Fitting a minibinder to a helix-turn-helix regulator

The surface covered here runs from a short loop across neighbouring helices, where valine, tryptophan and phenylalanine offer a nonpolar patch edged by polar and charged residues. It belongs to a helix-turn-helix transcriptional regulator from Paenibacillus sp. 481, possibly one domain of the full protein.

Target sequence: MIEPRNWLIRCRGSRTQIEVAQLSLIQRSSYSNIERGRRDPSVSVAKRIGQALGFQWQRFFEGSDAIDCDRVEAVLTRDKHSRLTNTTISL

Starting binder, 87 residues: SNEDAEPFDVAETIRENAQVVARRLARLRARGKRRAMRLVRREFARTKRRLRRIDRDPKLSNRERNKNVQRQLRLFFAKIRAIRRAA

Folding the sequences together gives this model.
């Protein structure tokens, strides 16, 4: 069963699929198939869409724990807090 | 497609995922799930090694690198979901 990425539809908001594809430098058909859940993006494509719409590209791979468009700053704030106590942040 | 053949920075990809992992560990720490934290750390360490190996392999095209990295990230997050559900 193929389900659309409703979180991505919400991130797109009032923009058209054509506008998002243009912002992401990908084909509109590629964006449409990704939004409909018909294919997973490559890492490069996931990063471009995340940059264009303002979400962390890992959302494409995380399932229900993913962040939507309005959580980027909250993630960064929590990341600063958790760095004070968390030795597992390795780069 | 040509989009799938574009190069990308694996070290930067690892750094970006470290931020996501730190967030997951903080949630587990808040719930007192120490065994789950150890499992997440171990799985992330294994995933980092696999990504670096893919990055260093001179035989892989950029399309193959993208596909292999994508597969590893999907597997990683599937394991993280399983660890969280069992915790």

Helices 1 and 3 of the binder lie against target V43, W57 and F61, while its N-terminal loop reaches toward target I26 and Q27. Every structure and outcome below is predicted, and none is measured. Changes always refer to the binder, and each step is compared with the current lead, initially the starting design.

1. Is R24I/Q70A positive, negative or null for predicted affinity? Result: Null, most likely, so neither change is kept. In helix 1, I24 gives up the arginine's salt bridge to target E62. In helix 3, A70 loses a hydrogen bond to the backbone of target P41, but rests against target S42 and F61 as the binder shifts. The changes may each be harmless, or may cancel.

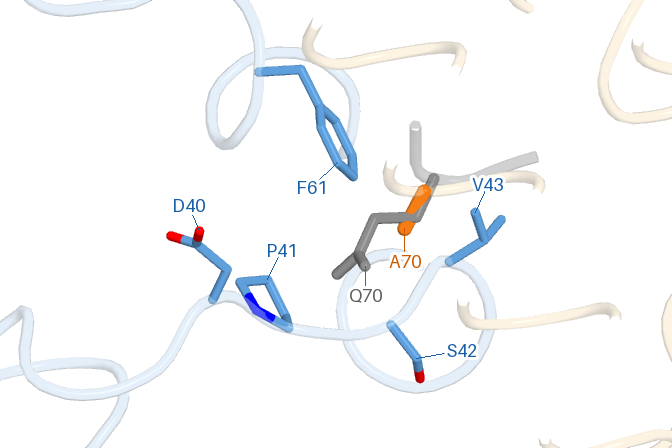
Q70A near target P41, S42 and F61, with the old side chain gray, the new one orange and target residues blue. Here and below, any dashes link polar atoms that lie close in one sampled model; the text counts only contacts that most of the models share.

2. What is the net effect on predicted binding of A22S/N66Q? Result: A net loss, and the lead stands. S22 in helix 1 settles against target I89. In helix 3, Q66 hydrogen bonds to target S42 and S44, where asparagine bonded only to S44. These local gains do not explain the decline, though binder E3 also loses its hold on target I26, Q27 and S30.

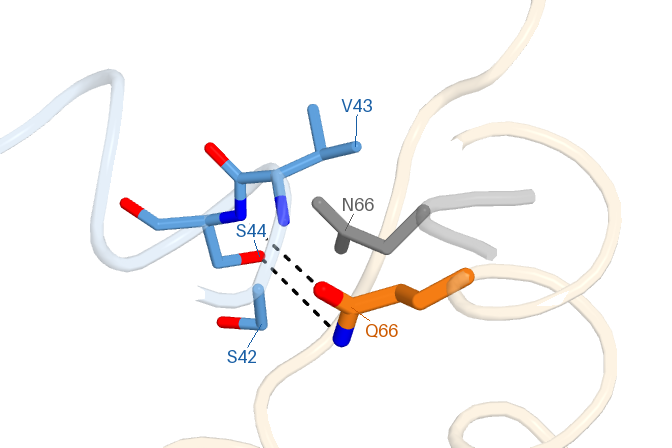
N66Q beside target S42, V43 and S44.

3. Does A22T/N66D weaken or strengthen predicted binding? Result: It strengthens it, and both changes enter the lead. T22 makes no lasting target contact. In a shifted pose, D66 lies against target S42 and V43 and hydrogen bonds to the V43 backbone. V43 begins a helix, where exposed backbone NH groups generally welcome a short, negative side chain. That makes D66 the likelier contributor, although the pair is not separated.

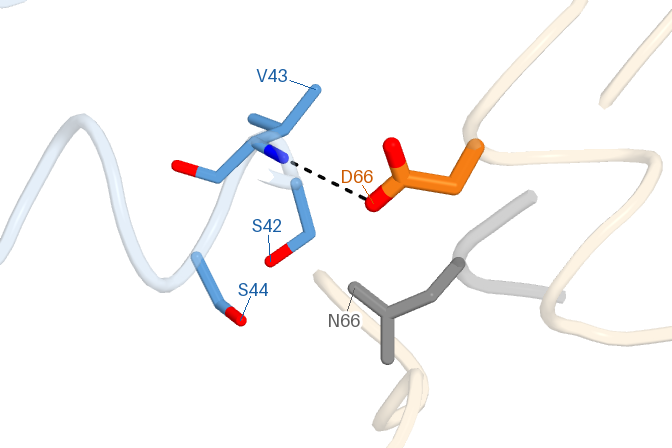
N66D beside target S42, V43 and S44.

4. How does D66K rate for predicted affinity: positive, negative or null? Result: Strongly negative, and D66 stays. The binder can no longer be placed reliably, so lysine's contacts are unknown. A long, positive side chain is probably a poor match for the helix start where aspartate accepts a hydrogen bond.

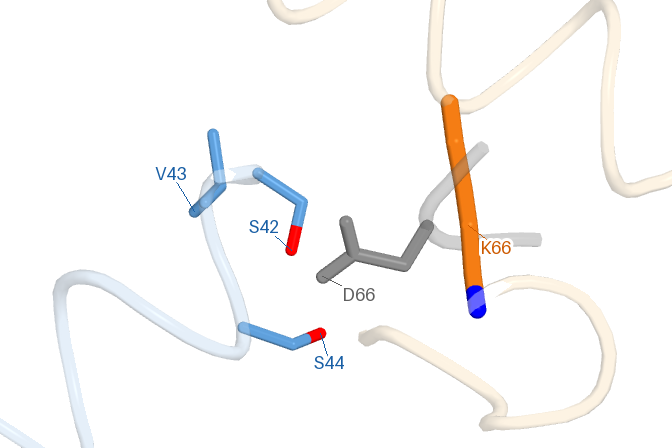
D66K with target S42, V43 and S44.

5. What happens to predicted binding when the lead becomes the E16K/R52K variant? Result: A large net loss, with no dependable pose, and both changes are dropped. R52 in helix 2 has no regular target partner. E16 in helix 1, however, forms a salt bridge with target K47 and hydrogen bonds to target W57 and Q58. Placing another lysine beside K47 is the more plausible cause.

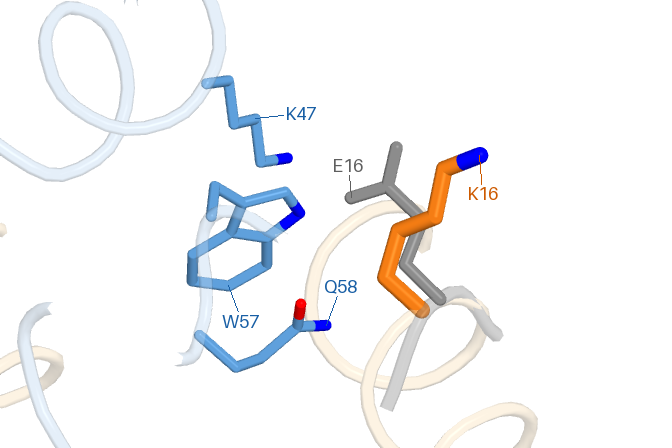
E16K laid onto the earlier pose, with target K47, W57 and Q58.

6. Is binding expected to weaken or strengthen with E3R/R52H? Result: Neither; it is steady, and the lead is unchanged. R3 abandons the loop's contacts with target I26, Q27 and S30, while position 52 stays off the target. The pose shifts, bringing binder R29 to target T87 and T88. The E3 contacts appear dispensable, or at least replaceable.

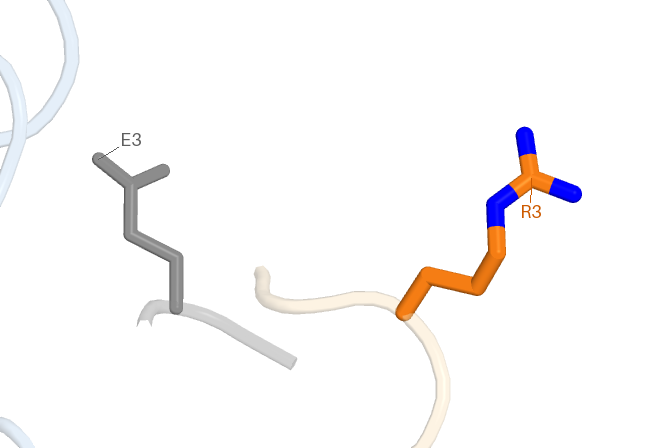
E3R with the old binder laid onto the new pose and no target residue close enough to draw.

7. Would you rate L73F/R85S positive, negative or null for predicted affinity? Result: Negative, most likely, so both are set aside. Both lie in helix 3. F73 touches target W57 and F61 as leucine does, but the binder moves and its F8 leaves target V43. S85 forfeits a salt bridge to target D65. Either the bulkier ring or the missing charge could be responsible.

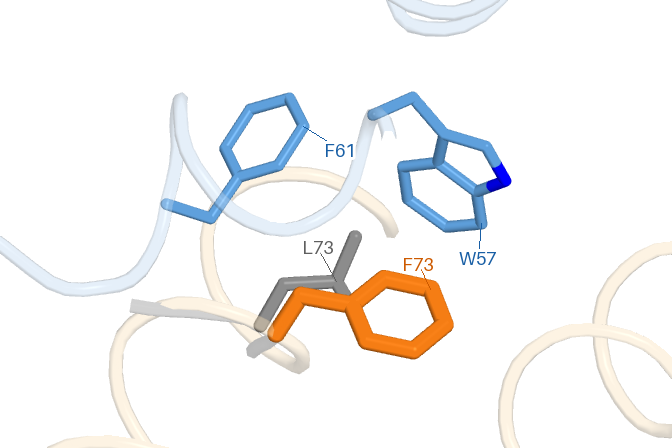
L73F against target W57 and F61.

8. What net effect on binding is expected from E3A/E16Q? Result: Essentially none, and the lead stays. A3 sheds the loop's contacts at that position. Although the pose shifts, Q16 keeps the hydrogen bonds to target W57 and Q58 and replaces the salt bridge to target K47 with a hydrogen bond. Glutamate's shape and hydrogen bonding may matter more here than its charge.

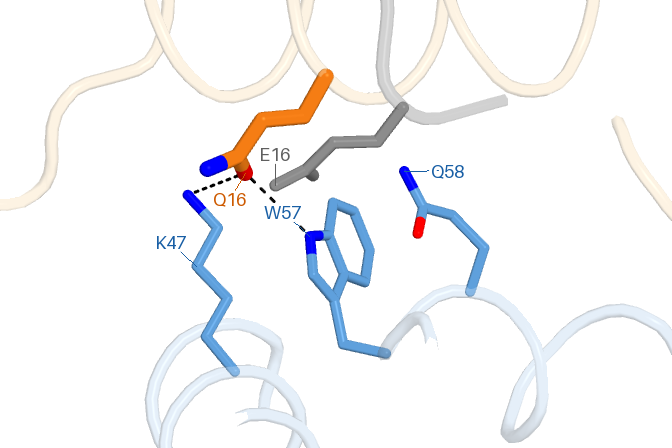
E16Q among target K47, W57 and Q58.

9. Does E3V weaken or strengthen modelled binding? Result: Neither, and it is not adopted. Valine leaves target I26, Q27 and S30 and only grazes target S44 and V45. As a lone change, it is the clearest sign that E3 contributes little, perhaps because a terminal loop moves easily.

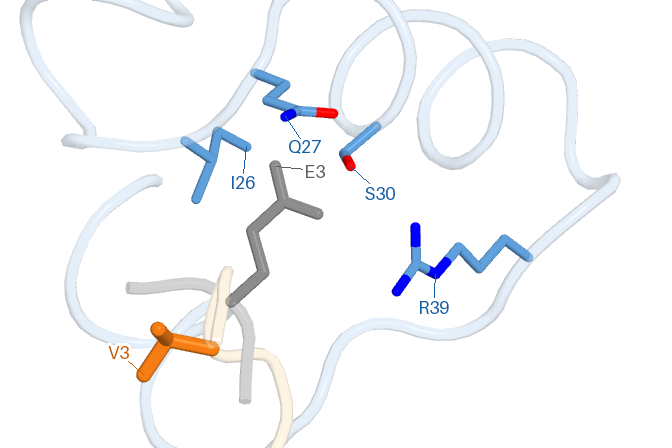
E3V with target I26, Q27, S30 and R39.

10. Is R41L/R85K positive, negative or null for predicted affinity? Result: Null, most likely, and neither is retained. L41 in helix 2 brushes target I89, where arginine has no stable contact, and binder R15, F44 and K48 gain contacts along the target's tail. K85 loses the salt bridge to target D65. Unless the tail compensates, that bridge matters little, which casts suspicion on F73 in step 7.

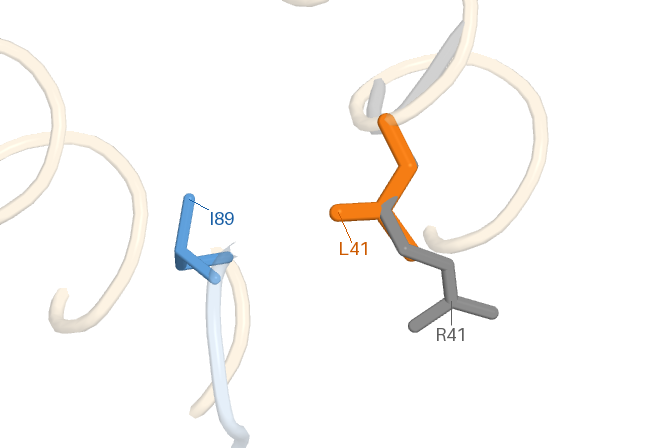
R41L near target I89, with the old binder laid onto the new pose.

11. What is the net effect on predicted binding of Q70A alone? Result: A net gain, and A70 joins the lead. Alanine again trades the bond to target P41 for contact with target S42 and F61. The binder shifts, and its D66 gains hydrogen bonds to the side chain and backbone of target S44. A smaller residue probably lets helix 3 seat better. Step 1 may have masked this by removing R24, or because it lacked D66.

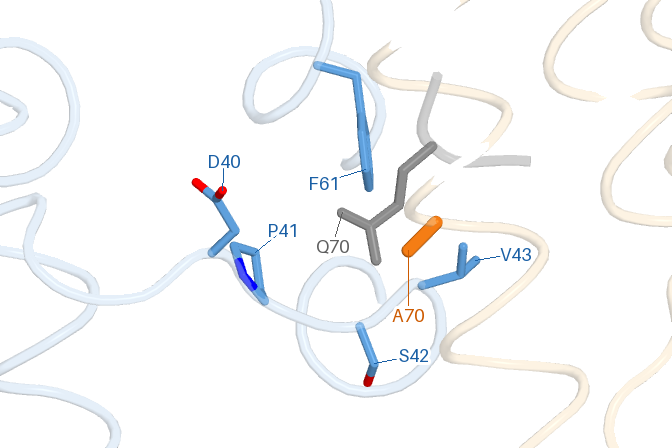
Q70A near target P41, S42 and F61.

12. Does F77I weaken or strengthen predicted binding? Result: It weakens it sharply, and F77 stays. In helix 3, phenylalanine lies against target F61 and E62; with isoleucine, no trustworthy pose emerges. The shorter, branched side chain is also hydrophobic, so the ring's reach and flat face seem to be what count.

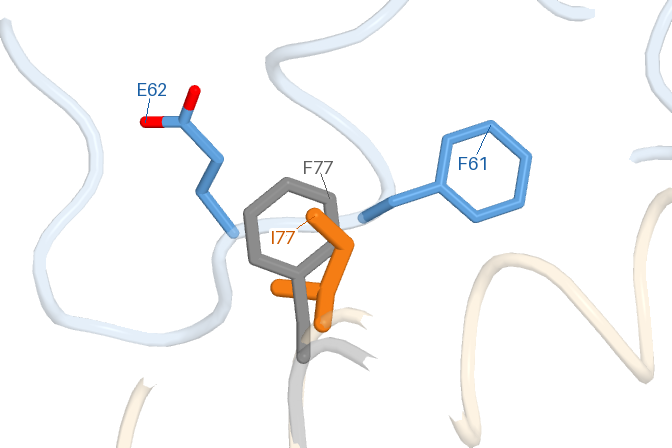
F77I with target F61 and E62.

13. How does L51M/K67R rate for predicted affinity? Result: Positive, most likely, and both changes are carried forward. Position 51 in helix 2 stays clear of the target, and R67 in helix 3 only skims target S42, with which lysine has no lasting contact. The contacts do not account for the gain, and neither change can be credited alone.

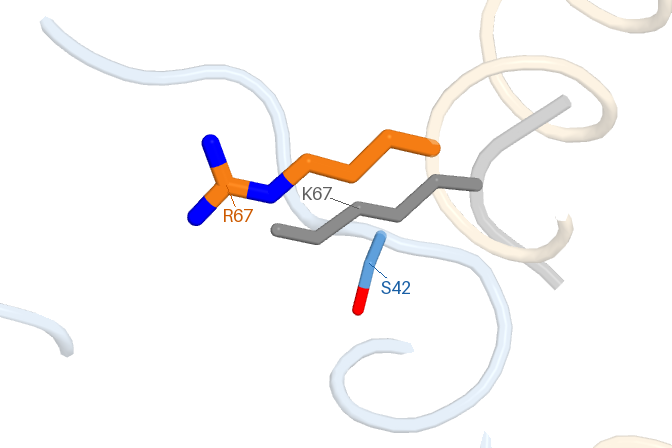
K67R near target S42.

14. What net effect on binding is expected from A18I? Result: No appreciable effect, so A18 remains. The larger side chain in helix 1 turns a glancing contact with target L91 into proper packing, while binder V20 loses touch with target E62. Extra nonpolar contact at the tip of the tail seems to buy little.

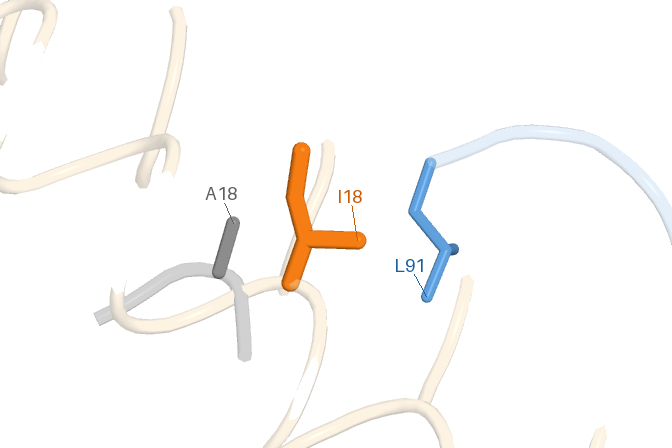
A18I beside target L91.

15. Is binding expected to weaken or strengthen with R24H/L73Y? Result: It weakens, and the lead holds. H24 offers a hydrogen bond to target E62 in place of arginine's salt bridges to target E62 and D65. Y73 keeps contact with target F61 but loses target W57. Poorer charge pairing and an ill-fitting ring are both plausible causes.

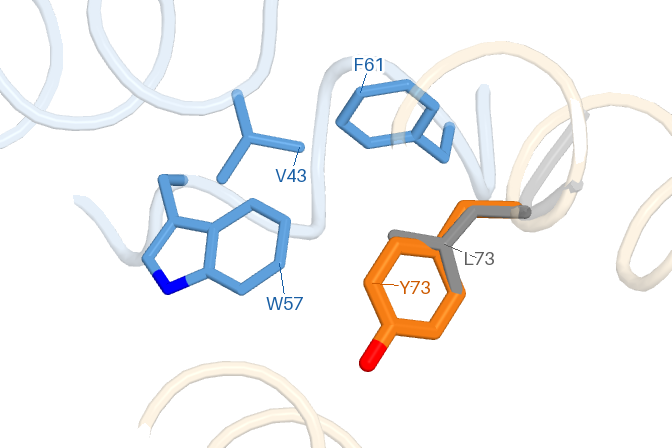
L73Y with target V43, W57 and F61.

16. Is V21Y/D66Y positive, negative or null for predicted affinity? Result: Strongly negative, and both are discarded. Y21 in helix 1 swaps contact with target L91 for a hydrogen bond to target E62. Y66 loses aspartate's whole grip on target V43 and S44, and the binder shifts. That fits a need for a compact acceptor at 66, though Y21 may share the blame.

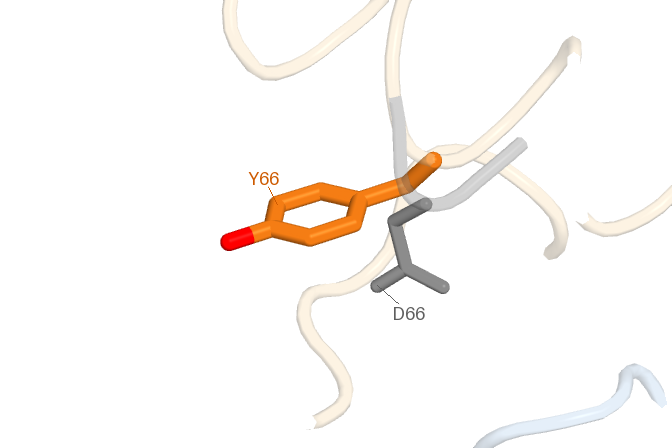
D66Y with the old binder laid onto the new pose and no target residue close enough to draw.

17. What happens to predicted binding in the E16Q/A70D variant? Result: A large net loss, leaving the lead as it is. Q16 still hydrogen bonds to target K47, W57 and Q58, but without the salt bridge or the packing against W57. D70 leaves target F61 and bonds to the target V43 backbone as the pose moves. Since Q16 is tolerated in step 8, suspicion falls on D70, which may compete with binder D66 for the same site.

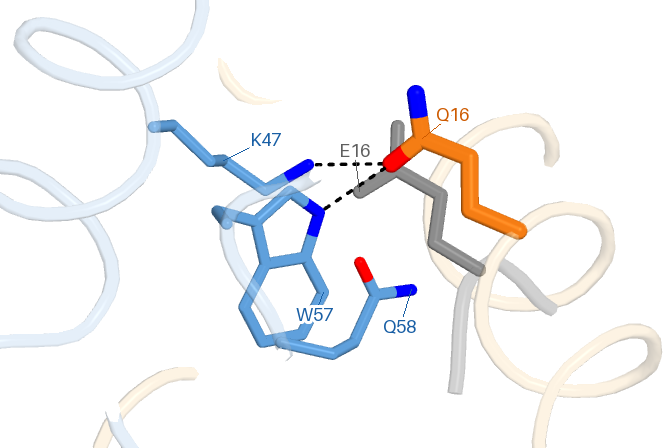
E16Q with target K47, W57 and Q58.

18. Does F44L/L73Y weaken or strengthen modelled binding? Result: It weakens it greatly, and neither change survives. L44 in helix 2 loses target L91, and in the shifted pose binder V21 and L25 also release the tail. Y73 touches both target W57 and F61 this time. Every variant with a ring at 73 fares worse, suggesting crowding, but each carries another change too.

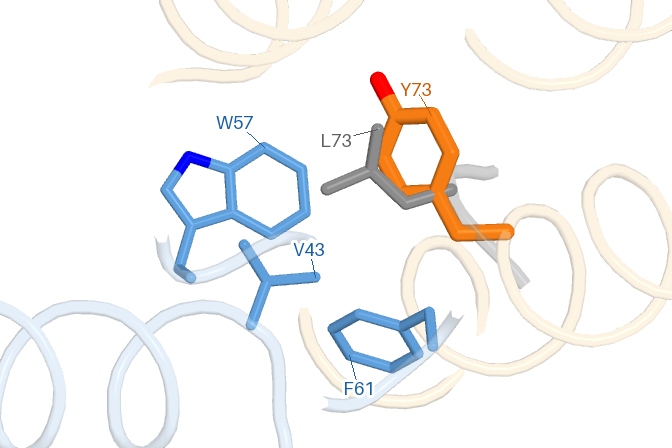
L73Y with target V43, W57 and F61.

19. How does E16Y rate for predicted affinity? Result: Strongly negative, and E16 stays. No credible pose is found. Tyrosine is probably too bulky and rigid to reproduce the hydrogen bonds that glutamate or glutamine makes among target K47, W57 and Q58.

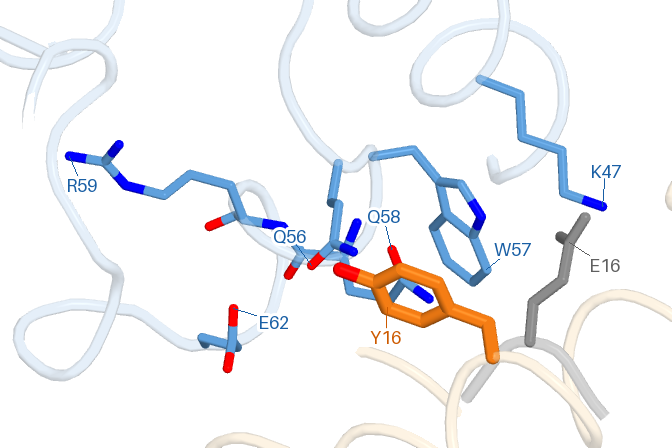
E16Y laid onto the earlier pose, with target K47, W57 and Q58 among the surrounding residues.

The best design is the lead from step 13, carrying A22T/L51M/N66D/K67R/Q70A. Its interface is modelled with confidence, and it is predicted to bind far better than the starting design.

Final binder: SNEDAEPFDVAETIRENAQVVTRRLARLRARGKRRAMRLVRREFARTKRRMRRIDRDPKLSNRERDRNVARQLRLFFAKIRAIRRAA

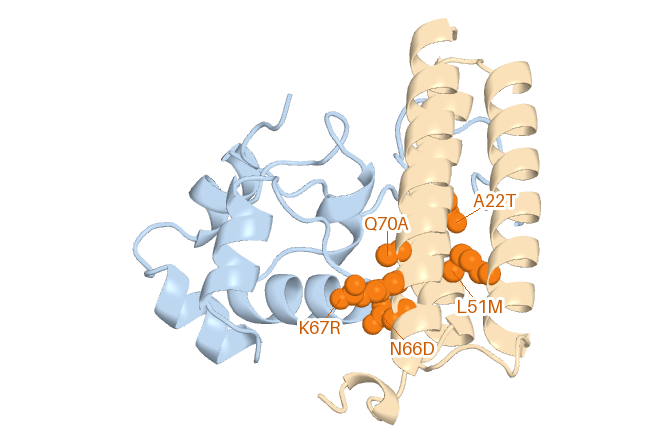
The final complex, with the target pale blue, the binder pale orange and the side chains that differ from the start as orange spheres.

For this target, the predictions favor a close-fitting helix 3: aspartate at binder position 66 to meet the backbone of target V43 and S44, alanine at 70, leucine at 73 against target W57 and F61, and phenylalanine at 77 against target F61 and E62. In helix 1 they favor glutamate at 16 beside target K47, with glutamine tolerated in one setting. Arginine at 24, facing target E62 and D65, and nonpolar residues at 21, 25 and 44 along the target's tail look worth keeping, on less direct evidence. Binder position 3 accepts varied side chains.

The predictions argue most clearly against lysine at 66, tyrosine at 16 and isoleucine at 77. Paired changes also warn against lysine at 16, glutamine or tyrosine at 66, aspartate at 70 and aromatic rings at 73.